Reading a designed interface one substitution at a time

The target is the FCP1 homology domain-containing protein from Candidatus Woesebacteria, and the sequence used here may be one domain of it: MKEIQKGLITDFDNILVKTSDFVARHIFHTCDKLKIERPDGETVVDILVRRNLPFDKIFTELFGEQGPKILESYREDALETPYEATEGTVSLVGTLYKNGDRIVIVSNRTNKLQERLVQAGYNPKWFLAIIQPEVPKPDKEAYTGAIKLLHGQGVDRQYIYIIGDSIDDLEACPSDLVDNFYALTQDPKLIEMFERAGVKRTNIVDSFQNLPFLTTGNGRN
The binder is a minibinder of 88 residues, and its starting sequence is: MTALFTVRIISSKGIIEKSGKNGPKVLASVDLDSLSPDIELIQVIVDYSDEVDGEFSITYSELIDQAIAVAKKFWERGFDVSPIIRKK

In silico complex, binder last:
């Protein structure tokens, strides 16, 4: 008996690796090194997690005109440090690959994606594709390439699932796949934002391992 | 837009790369019938940019279709193949 083949479209940052945790820790370290008062923790969470600001704007938003200089000091320590994989996710992704599920990474990240993926412990062969879309998320066309690849591998559209950690990921989701969109977050304010945007609370999970479509055999629907 | 297609063949003996300006050209550079069974992974790397080359033009949709077509030649022969689509 042949199991139903599933397709997973996932982001890299804050899904497979703990990017916001990394960035926050290194911002605070940089502040301590420069003897600058740390920004308020709620402000940092708002910028990194809820607003999902592009990296090149984070330091100006937090520090104003001093931002570029503080960023320079941040990079002295952070540039060569590997990102940590999200807990339990390397083993889970490997298992999904071995079970015949298809996984595509769709990321707005402009550089070092494969390097950081490998450094975090992922095997590149576990992924059907790694795609930087022509027009980045939240554009509705951002997932078109991934969906085409999954369909070409025999994955029915109803078994394509999309995992994201930001409103941009949801907004990029085709209207007919919104019920298959899952938000990965523990932040109460981001949970509210997803619910207001139409994501069912049951589609908001606190860890990759709690995604309901990952059950074997009878995990359909 | 313009694109460079690279087939990267990863085996225990090392890495071999072949490149072309489109899917048909990169495929023509690979001897599909002599591929070793010890190949561990094949990558179809597509580096694209918004720059214009008057002789070569490809849409993003065409780029994706060509990447799939190249990968399919290796999938049908039983290899693990990873398309990698990168903006330069």
């Amino acid at each position: 008996m042949k199991e139903i083949q599933k397709g997973l479209i996932t982001d890299f940052d804050n899904i497979l690796v703990k990017t916001s945790d990394f960035v926050a820790r290194h911002i605070f370290h940089t502040c301590d090194k420069l003897k600058i008062e740390r920004p308020d923790g709620e402000t940092v969470v708002d910028i990194l997690v809820r607003r999902n600001l592009p990296f090149d704007k984070i330091f100006t938003e937090l520090f104003g005109e001093q931002g570029p200089k503080i960023l320079e000091s941040y990079r002295e320590d952070a540039l060569e440090t590997p990102y940590e994989a999200t807990e339990g996710t390397v083993s889970l992704v490997g298992t999904l690959y071995k079970n015949g599920d298809r996984i595509v990474i769709v990321s707005n990240r402009t550089n070092k994606l494969q390097e950081r993926l490998v450094q975090a412990g992922y095997n590149p062969k576990w992924f059907l594709a790694i795609i930087q879309p022509e027009v980045p998320k939240p554009d509705k066309e951002a997932y078109t390439g991934a969906i085409k690849l999954l369909h070409g591998q025999g994955v029915d559209r109803q078994y394509i699932y999309i995992i994201g950690d930001s409103i941009d990921d949801l907004e990029a989701c085709p209207s007919d796949l919104v019920d298959n969109f899952y938000a990965l977050t523990q932040d109460p304010k981001l949970i509210e934002m997803f619910e207001r945007a139409g994501v069912k609370r049951t589609n908001i999970v606190d860890s990759f391992q709690n995604l309901p479509f990952l059950t074997t055999g009878n995990g359909r629907n | 837009m313009t694109a460079l297609f690279t087939v990267r063949i990863i085996s225990s003996k090392g890495i071999i790369e072949k490149s072309g300006k489109n899917g048909p050209k990169v495929l023509a550079s690979v001897d599909l019938d002599s591929l070793s069974p010890d190949i561990e992974l094949i990558q179809v790397i597509v580096d694209y940019s918004d720059e214009v080359d008057g002789e070569f033009s490809i849409t993003y949709s065409e780029l994706i279709d060509q990447a799939i077509a190249v990968a399919k030649k290796f999938w049908e022969r039983g290899f693990d193949v990873s398309p990698i689509i990168r903006k330069k």

The site on the target centres on a strand, A129 to Q132, with loop residues F127 and L128 before it and P133 and E134 after it. Helices border it, contributing G145, K148, L149 and Q153 on one side and Q114 and P124 elsewhere. It is therefore a mixed surface: a nonpolar strand edge, lysines at K125 and K148, and an acidic residue at E134.

In the starting model, the binder's fourth strand runs along the target strand, with P83 and I85 forming backbone hydrogen bonds. The binder's second helix supplies Y60, I64, D65, I68 and W75. From the third strand, the side chain of Y48 hydrogen-bonds to the target backbone at Q132, P133 and E134.

Each round below tests substitutions on the current reference, which changes only when a variant scores above it. Both the structures and the binding outcomes come from computation; nothing here was measured in a laboratory.

Round 1 combines Y60->I and W75->E, both on the binder's second helix. The pair scores far below the reference, which stays unchanged. In the reference, Y60 rests against the target's E134, and W75 covers L128 and Q153. The variant's modelled pose is too uncertain to show what replaces those contacts. Losing two aromatic side chains at once may be the problem, but the round cannot divide the blame.

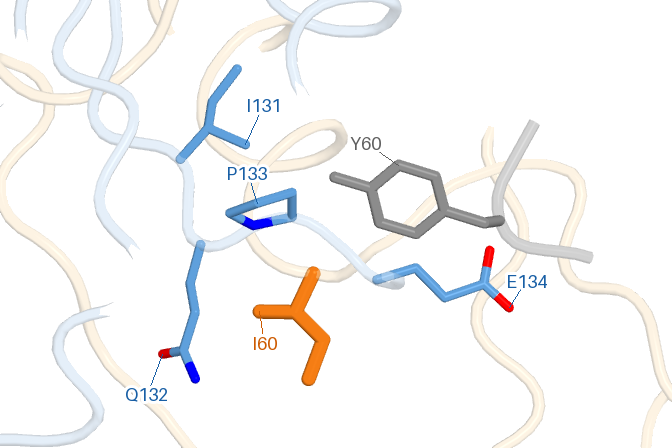
Y60->I at the binder's helix, modelled on the earlier pose, with the old side chain gray, the new one orange, and target residues I131, Q132, P133 and E134 blue. Dashes in these pictures mark polar contacts in a single prediction; only those that persist from model to model count as bonds in the text.

Round 2 swaps two similar nonpolar side chains: L41->I on the third strand and I64->L on the second helix. This brings a large predicted loss, and the reference stands. L41 had been lying against the target's K125 and I64 against G145. The new pose is unreliable, so the contacts do not explain why such mild changes cost so much.

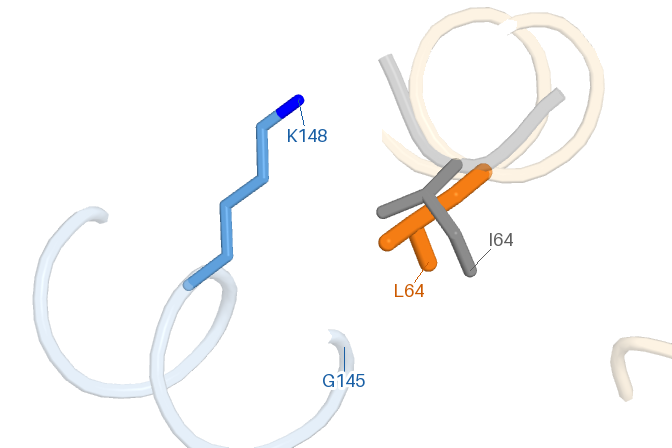
I64->L beside target residues G145 and K148.

Round 3 pairs L41->G, which removes a side chain near the target's K125, with S61->D, which puts a negative charge on the helix near K148. The result is a predicted loss, so neither is kept. S61 made only slight contact with K148 beforehand, and the variant's pose cannot be trusted to show whether D61 reaches it. Losing the leucine's nonpolar surface is a possible cause, though the two changes are not separated here.

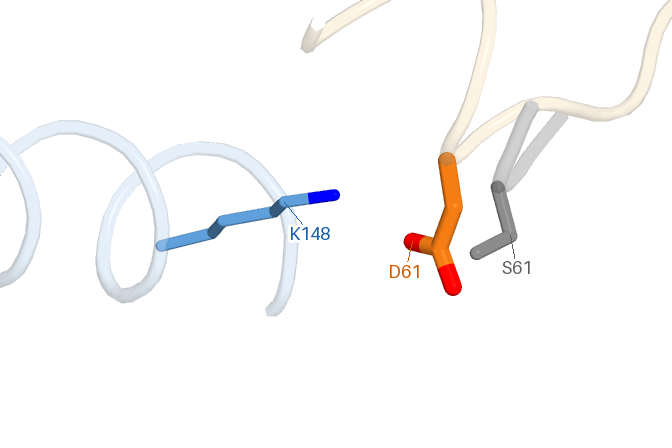
S61->D on the binder's helix, facing target residue K148.

Round 4 tests Y60->E alone. It scores below the reference and is dropped. The original tyrosine sits against the target's E134, so a glutamate would bring one negative charge towards another. That repulsion is a reasonable inference, although the variant has no dependable pose to confirm it.

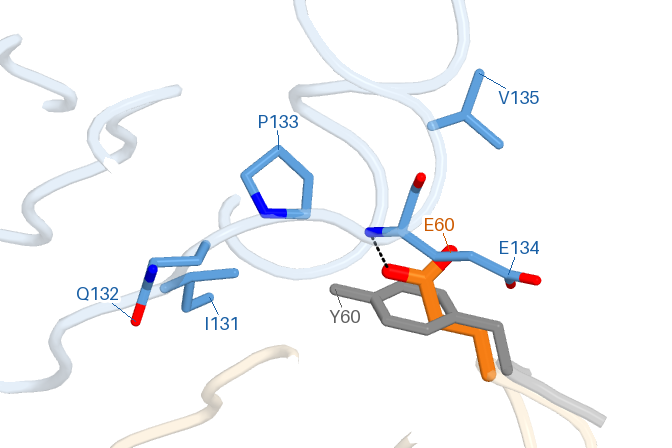
Y60->E near target residues I131, Q132, P133, E134 and V135.

Round 5 joins Q43->E on the third strand with S82->I on the fourth. The two together give a predicted gain and become part of the reference. Residue 43 goes from a glancing contact with the target's Q114 and P124 to a hydrogen bond with Q114. At 82, the serine side chain had hydrogen-bonded to the backbone of F127; isoleucine gives that up and rests against F127, A129 and I130. The binder's unchanged D80 also gains a salt bridge with K125. Nonpolar surface at 82 suits these neighbours, but the round does not show which substitution matters more.

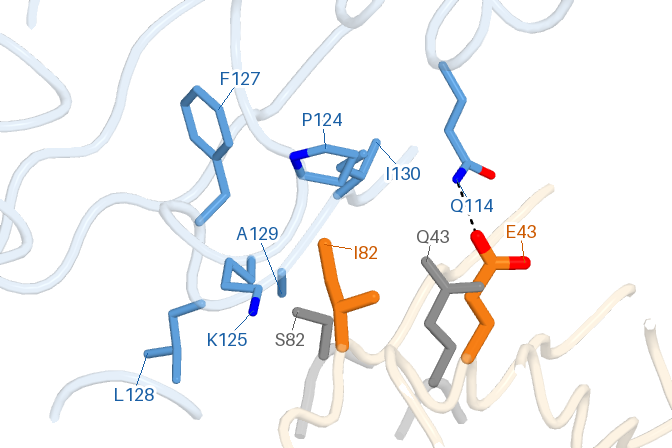
S82->I and Q43->E, with target residues Q114, P124, K125, F127, L128, A129 and I130.

Round 6 returns to the helix with Y60->W and S61->D. This is a large predicted gain, and both substitutions are carried forward. W60 keeps the tyrosine's contacts with the target's P133 and E134 and adds I131. At 61, the backbone hydrogen bond to K148 remains, while the serine side chain's hydrogen bond gives way to a salt bridge from aspartate. A larger aromatic surface and a charge opposite to lysine's both fit the site, but their shares of the gain are unknown.

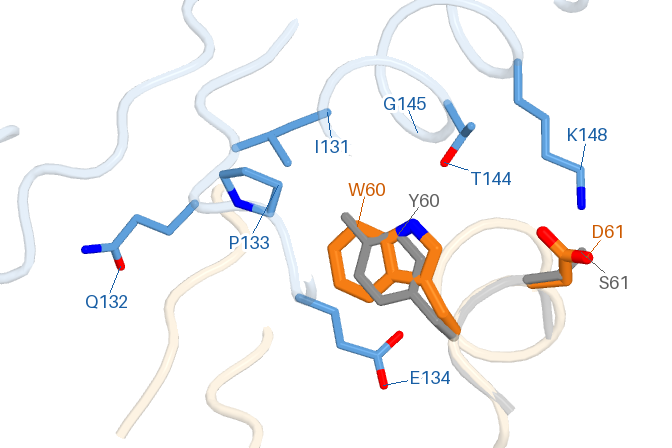
Y60->W and S61->D, with target residues I131, Q132, P133, E134, T144, G145 and K148.

Round 7 tries W75->R on the helix and I82->N on the fourth strand. The variant scores far below the reference and is rejected. R75 only grazes the target's L128 and Q153, which the tryptophan had covered. N82 loses F127, A129 and I130 and touches P124 instead. Elsewhere, the binder's I84 loses I130, and D50 ends up near E134, a like charge. Putting a polar side chain into the nonpolar patch at 82 is one plausible cause.

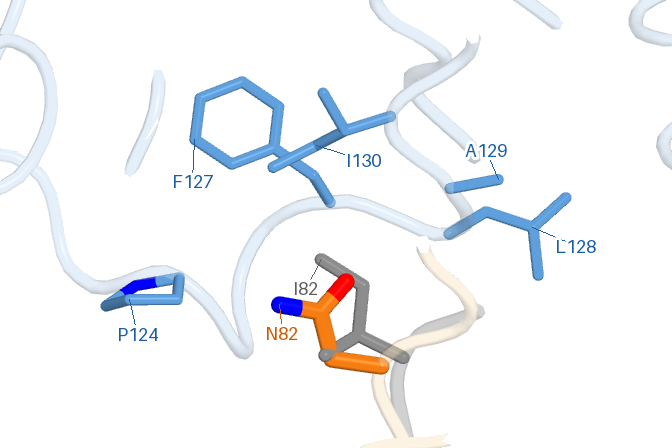
I82->N near target residues P124, F127, L128, A129 and I130.

Round 8 changes Y48->D on the third strand and D61->N on the helix. Again the predicted loss is large, and the reference is kept. Y48's side chain had hydrogen-bonded to the target backbone at Q132, P133 and E134; D48 holds no steady contact. N61 loses the salt bridge and just brushes T144 and K148. The binder's W60 also loses I131 and I64 loses K148, while K87 gains contact with E134. Aspartate is smaller than tyrosine and shares E134's charge, which may explain part of the loss.

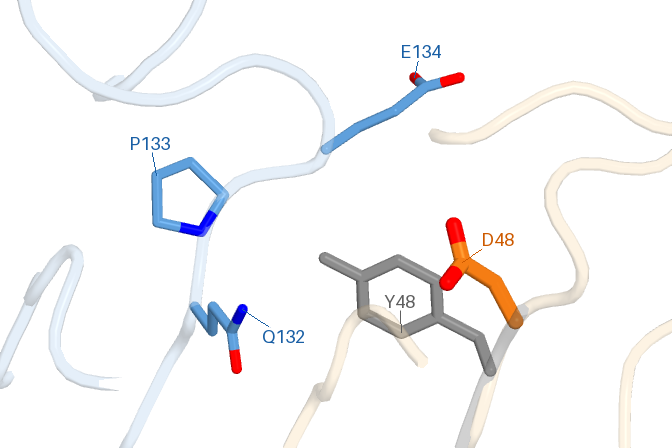
Y48->D near target residues Q132, P133 and E134.

Round 9 makes one substitution, P83->V, in the fourth strand. It scores above the reference and is adopted. Residue 83 keeps its backbone pairing with the target's I130 and its contact with A129, then adds backbone pairing with L128 and a contact with L149. Proline has no backbone N-H to offer in a hydrogen bond and valine does, which probably helps. The binder's I82 also gains P124, while I84 loses I130.

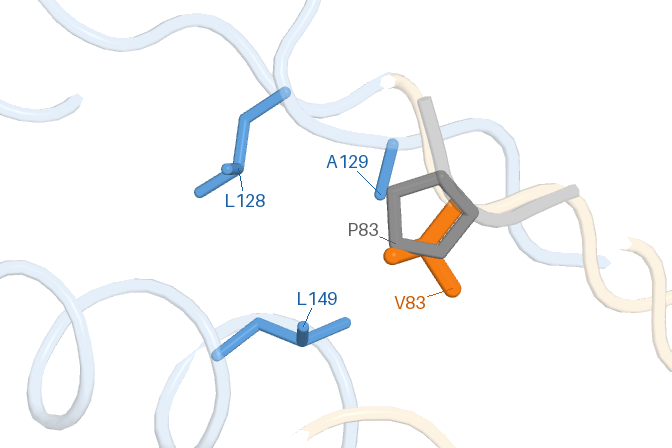
P83->V in the binder's strand, beside target residues L128, A129 and L149.

Round 10 tests I64->M on the helix. The prediction is essentially level with the reference, so isoleucine stays. Methionine keeps the contact with the target's G145 but gives up the one with K148. Both side chains are nonpolar, which may be why the exchange is tolerated.

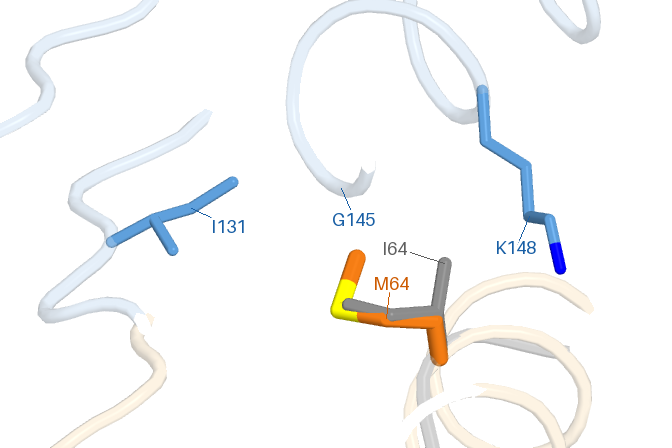
I64->M beside target residues I131, G145 and K148.

Round 11 enlarges the new valine, V83->I. Predicted binding hardly moves, and V83 is retained. The backbone pairing with the target's L128 and I130 survives, as does the contact with A129, but residue 83 no longer touches L149. The binder's I64 picks up L149 while I68 loses K148. The extra bulk seems to shift contacts around without adding much.

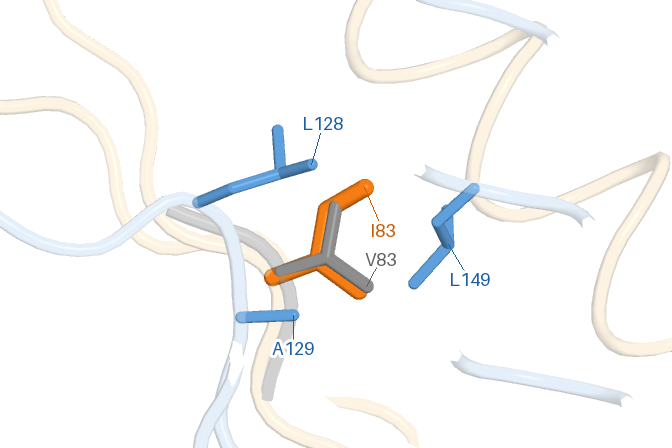
V83->I with target residues L128, A129 and L149.

Round 12 pairs W75->R with I85->F, the latter on the fourth strand. Together they score about level with the reference and are not adopted. R75 again makes only light contact with the target's L128 and Q153. F85 preserves the backbone pairing with I130 and Q132 and still rests against I131. The binder's I84 gains I130, and K87's side chain gains a hydrogen bond to the backbone of E134. These gains may offset the weaker contact at 75.

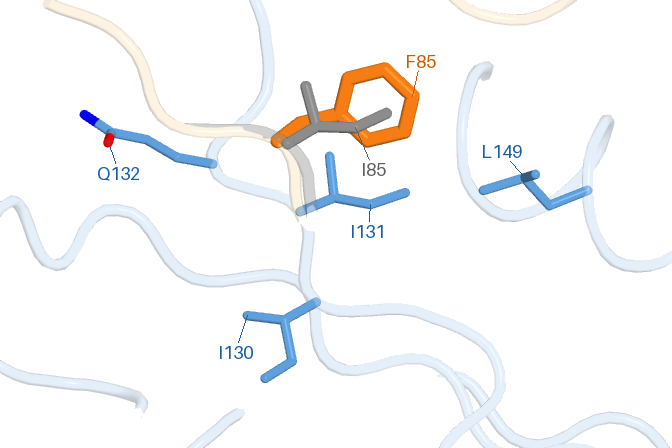
I85->F near target residues I130, I131, Q132 and L149.

Round 13 trims two side chains to alanine, E43->A on the third strand and K87->A on the fourth. There is no clear predicted change, so E43 and K87 remain. A43 loses the hydrogen bond to the target's Q114. A87 loses side-chain contact with Q132 but keeps its backbone hydrogen bond there. Neither side chain appears to carry much of the predicted binding.

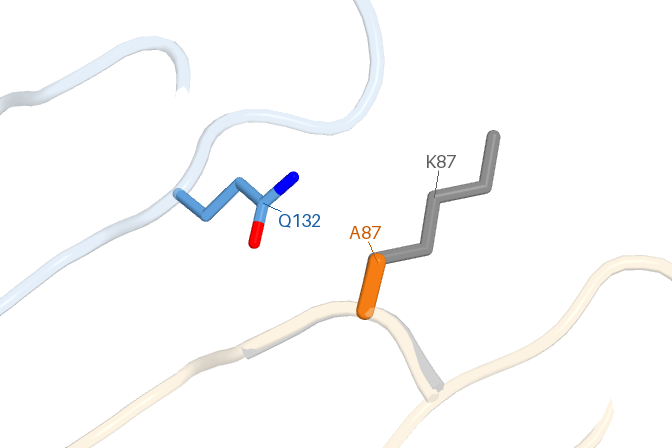
K87->A beside target residue Q132.

Round 14 combines W75->Q with I85->Y. This pair scores below the reference and is set aside. Q75 replaces the tryptophan's contacts with a hydrogen bond to the target's Q153. Y85 keeps the backbone pairing and I131, and adds L149. The binder's I84 and K87 also gain contacts, with I130 and the backbone of E134. On contacts alone the loss is unexplained.

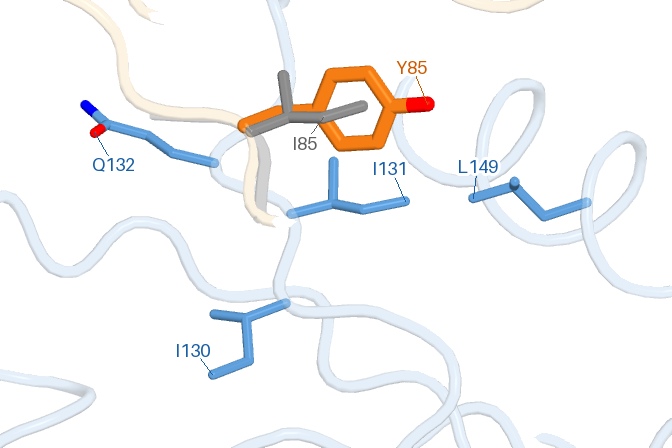
I85->Y near target residues I130, I131, Q132 and L149.

Round 15 shortens the same strand position, I85->V, with nothing else altered. The outcome is about equal to the reference, and isoleucine stays. Every listed contact survives: backbone pairing with the target's I130 and Q132, and side-chain contact with I131. One fewer carbon seems to matter little here.

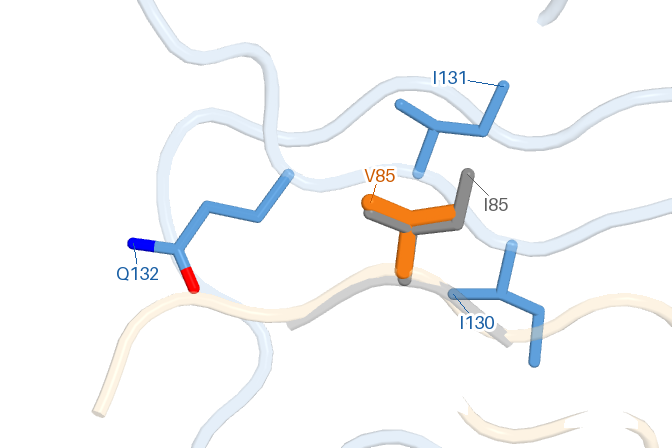
I85->V with target residues I130, I131 and Q132.

Round 16 puts I64->V on the helix together with V83->D on the fourth strand. The predicted loss is large, and both are discarded. V83 had joined backbone pairing to nonpolar contact with the target's A129 and L149, while I64 touched G145 and K148. The variant's pose is too uncertain to read. A charged aspartate facing nonpolar neighbours is the likelier culprit, but the pairing leaves that unproven.

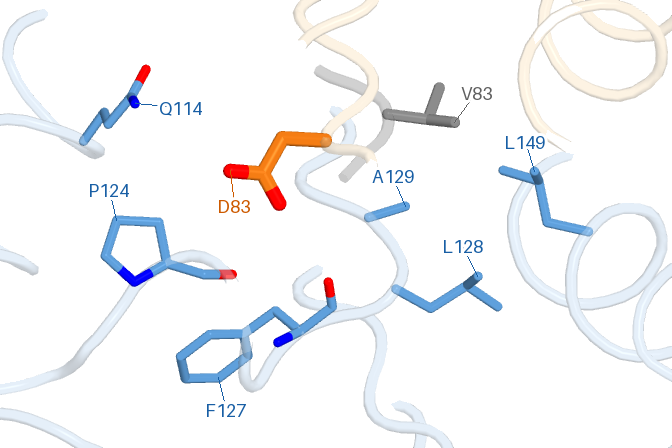
V83->D, modelled on the earlier pose, near target residues Q114, P124, F127, L128, A129 and L149.

Round 17 cuts the valine back, V83->A. It scores about the same as the reference, which is unchanged. A83 holds the backbone pairing with the target's L128 and I130 and the contact with A129, losing only L149. The preserved backbone bonds may account for the small effect.

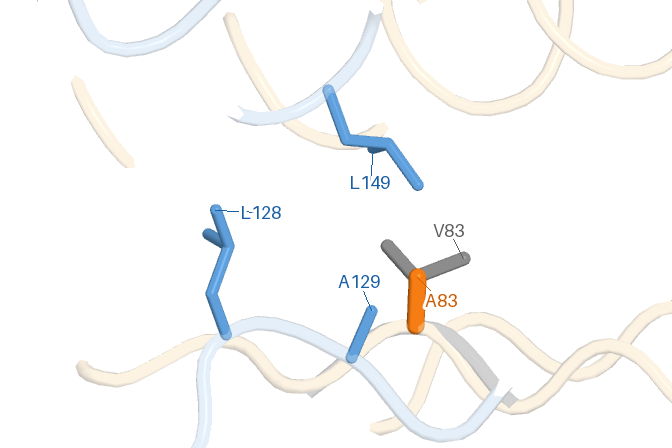
V83->A beside target residues L128, A129 and L149.

The best-scoring design is therefore the reference set in round 9, carrying Q43->E, S82->I, Y60->W, S61->D and P83->V. Its predicted binding is far above the start's: MTALFTVRIISSKGIIEKSGKNGPKVLASVDLDSLSPDIELIEVIVDYSDEVDGEFSITWDELIDQAIAVAKKFWERGFDVIVIIRKK

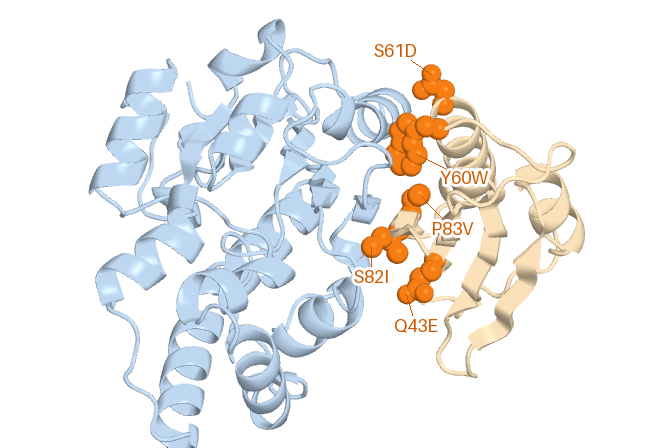
The whole final complex, with the target pale blue, the binder pale orange, and the side chains that differ from the start shown as orange spheres.

What does this target want from a binder? The predictions favor a strand laid along I130 to Q132, anchored by backbone hydrogen bonds from binder positions 83 and 85. At 83, a small or medium nonpolar side chain serves: valine outscored proline, and alanine and isoleucine matched valine. Aspartate there is best avoided, though it was tested only alongside I64->V. At 85, isoleucine and valine look interchangeable; phenylalanine was tolerated and tyrosine was not, each with a different change at 75.

Position 82 favors a nonpolar side chain against F127 and I130, since isoleucine came in with a gain and asparagine with a large loss, both in pairs. Position 60 favors a broad aromatic, with tryptophan the strongest candidate, over I131, P133 and E134. Glutamate lost there on its own, and isoleucine lost in company. Tyrosine at 48 is worth keeping for its hydrogen bonds to the target backbone, although its only replacement was tested with D61->N.

Near K148, a negative charge at 61 is reasonable but unproven: it appeared in both a losing and a winning pair, and its contact is not among the main ones in the final model. Position 64 accepts methionine, while leucine and valine there were tried only in losing pairs. Leucine at 41 is the cautious choice for the same reason. Tryptophan at 75 is safe but perhaps not essential, because arginine was tolerated in one pairing. The side chains at 43 and 87 seem the freest to change. Above all, the predictions advise against adding negative charge beside E134 or polar groups to the nonpolar strand edge.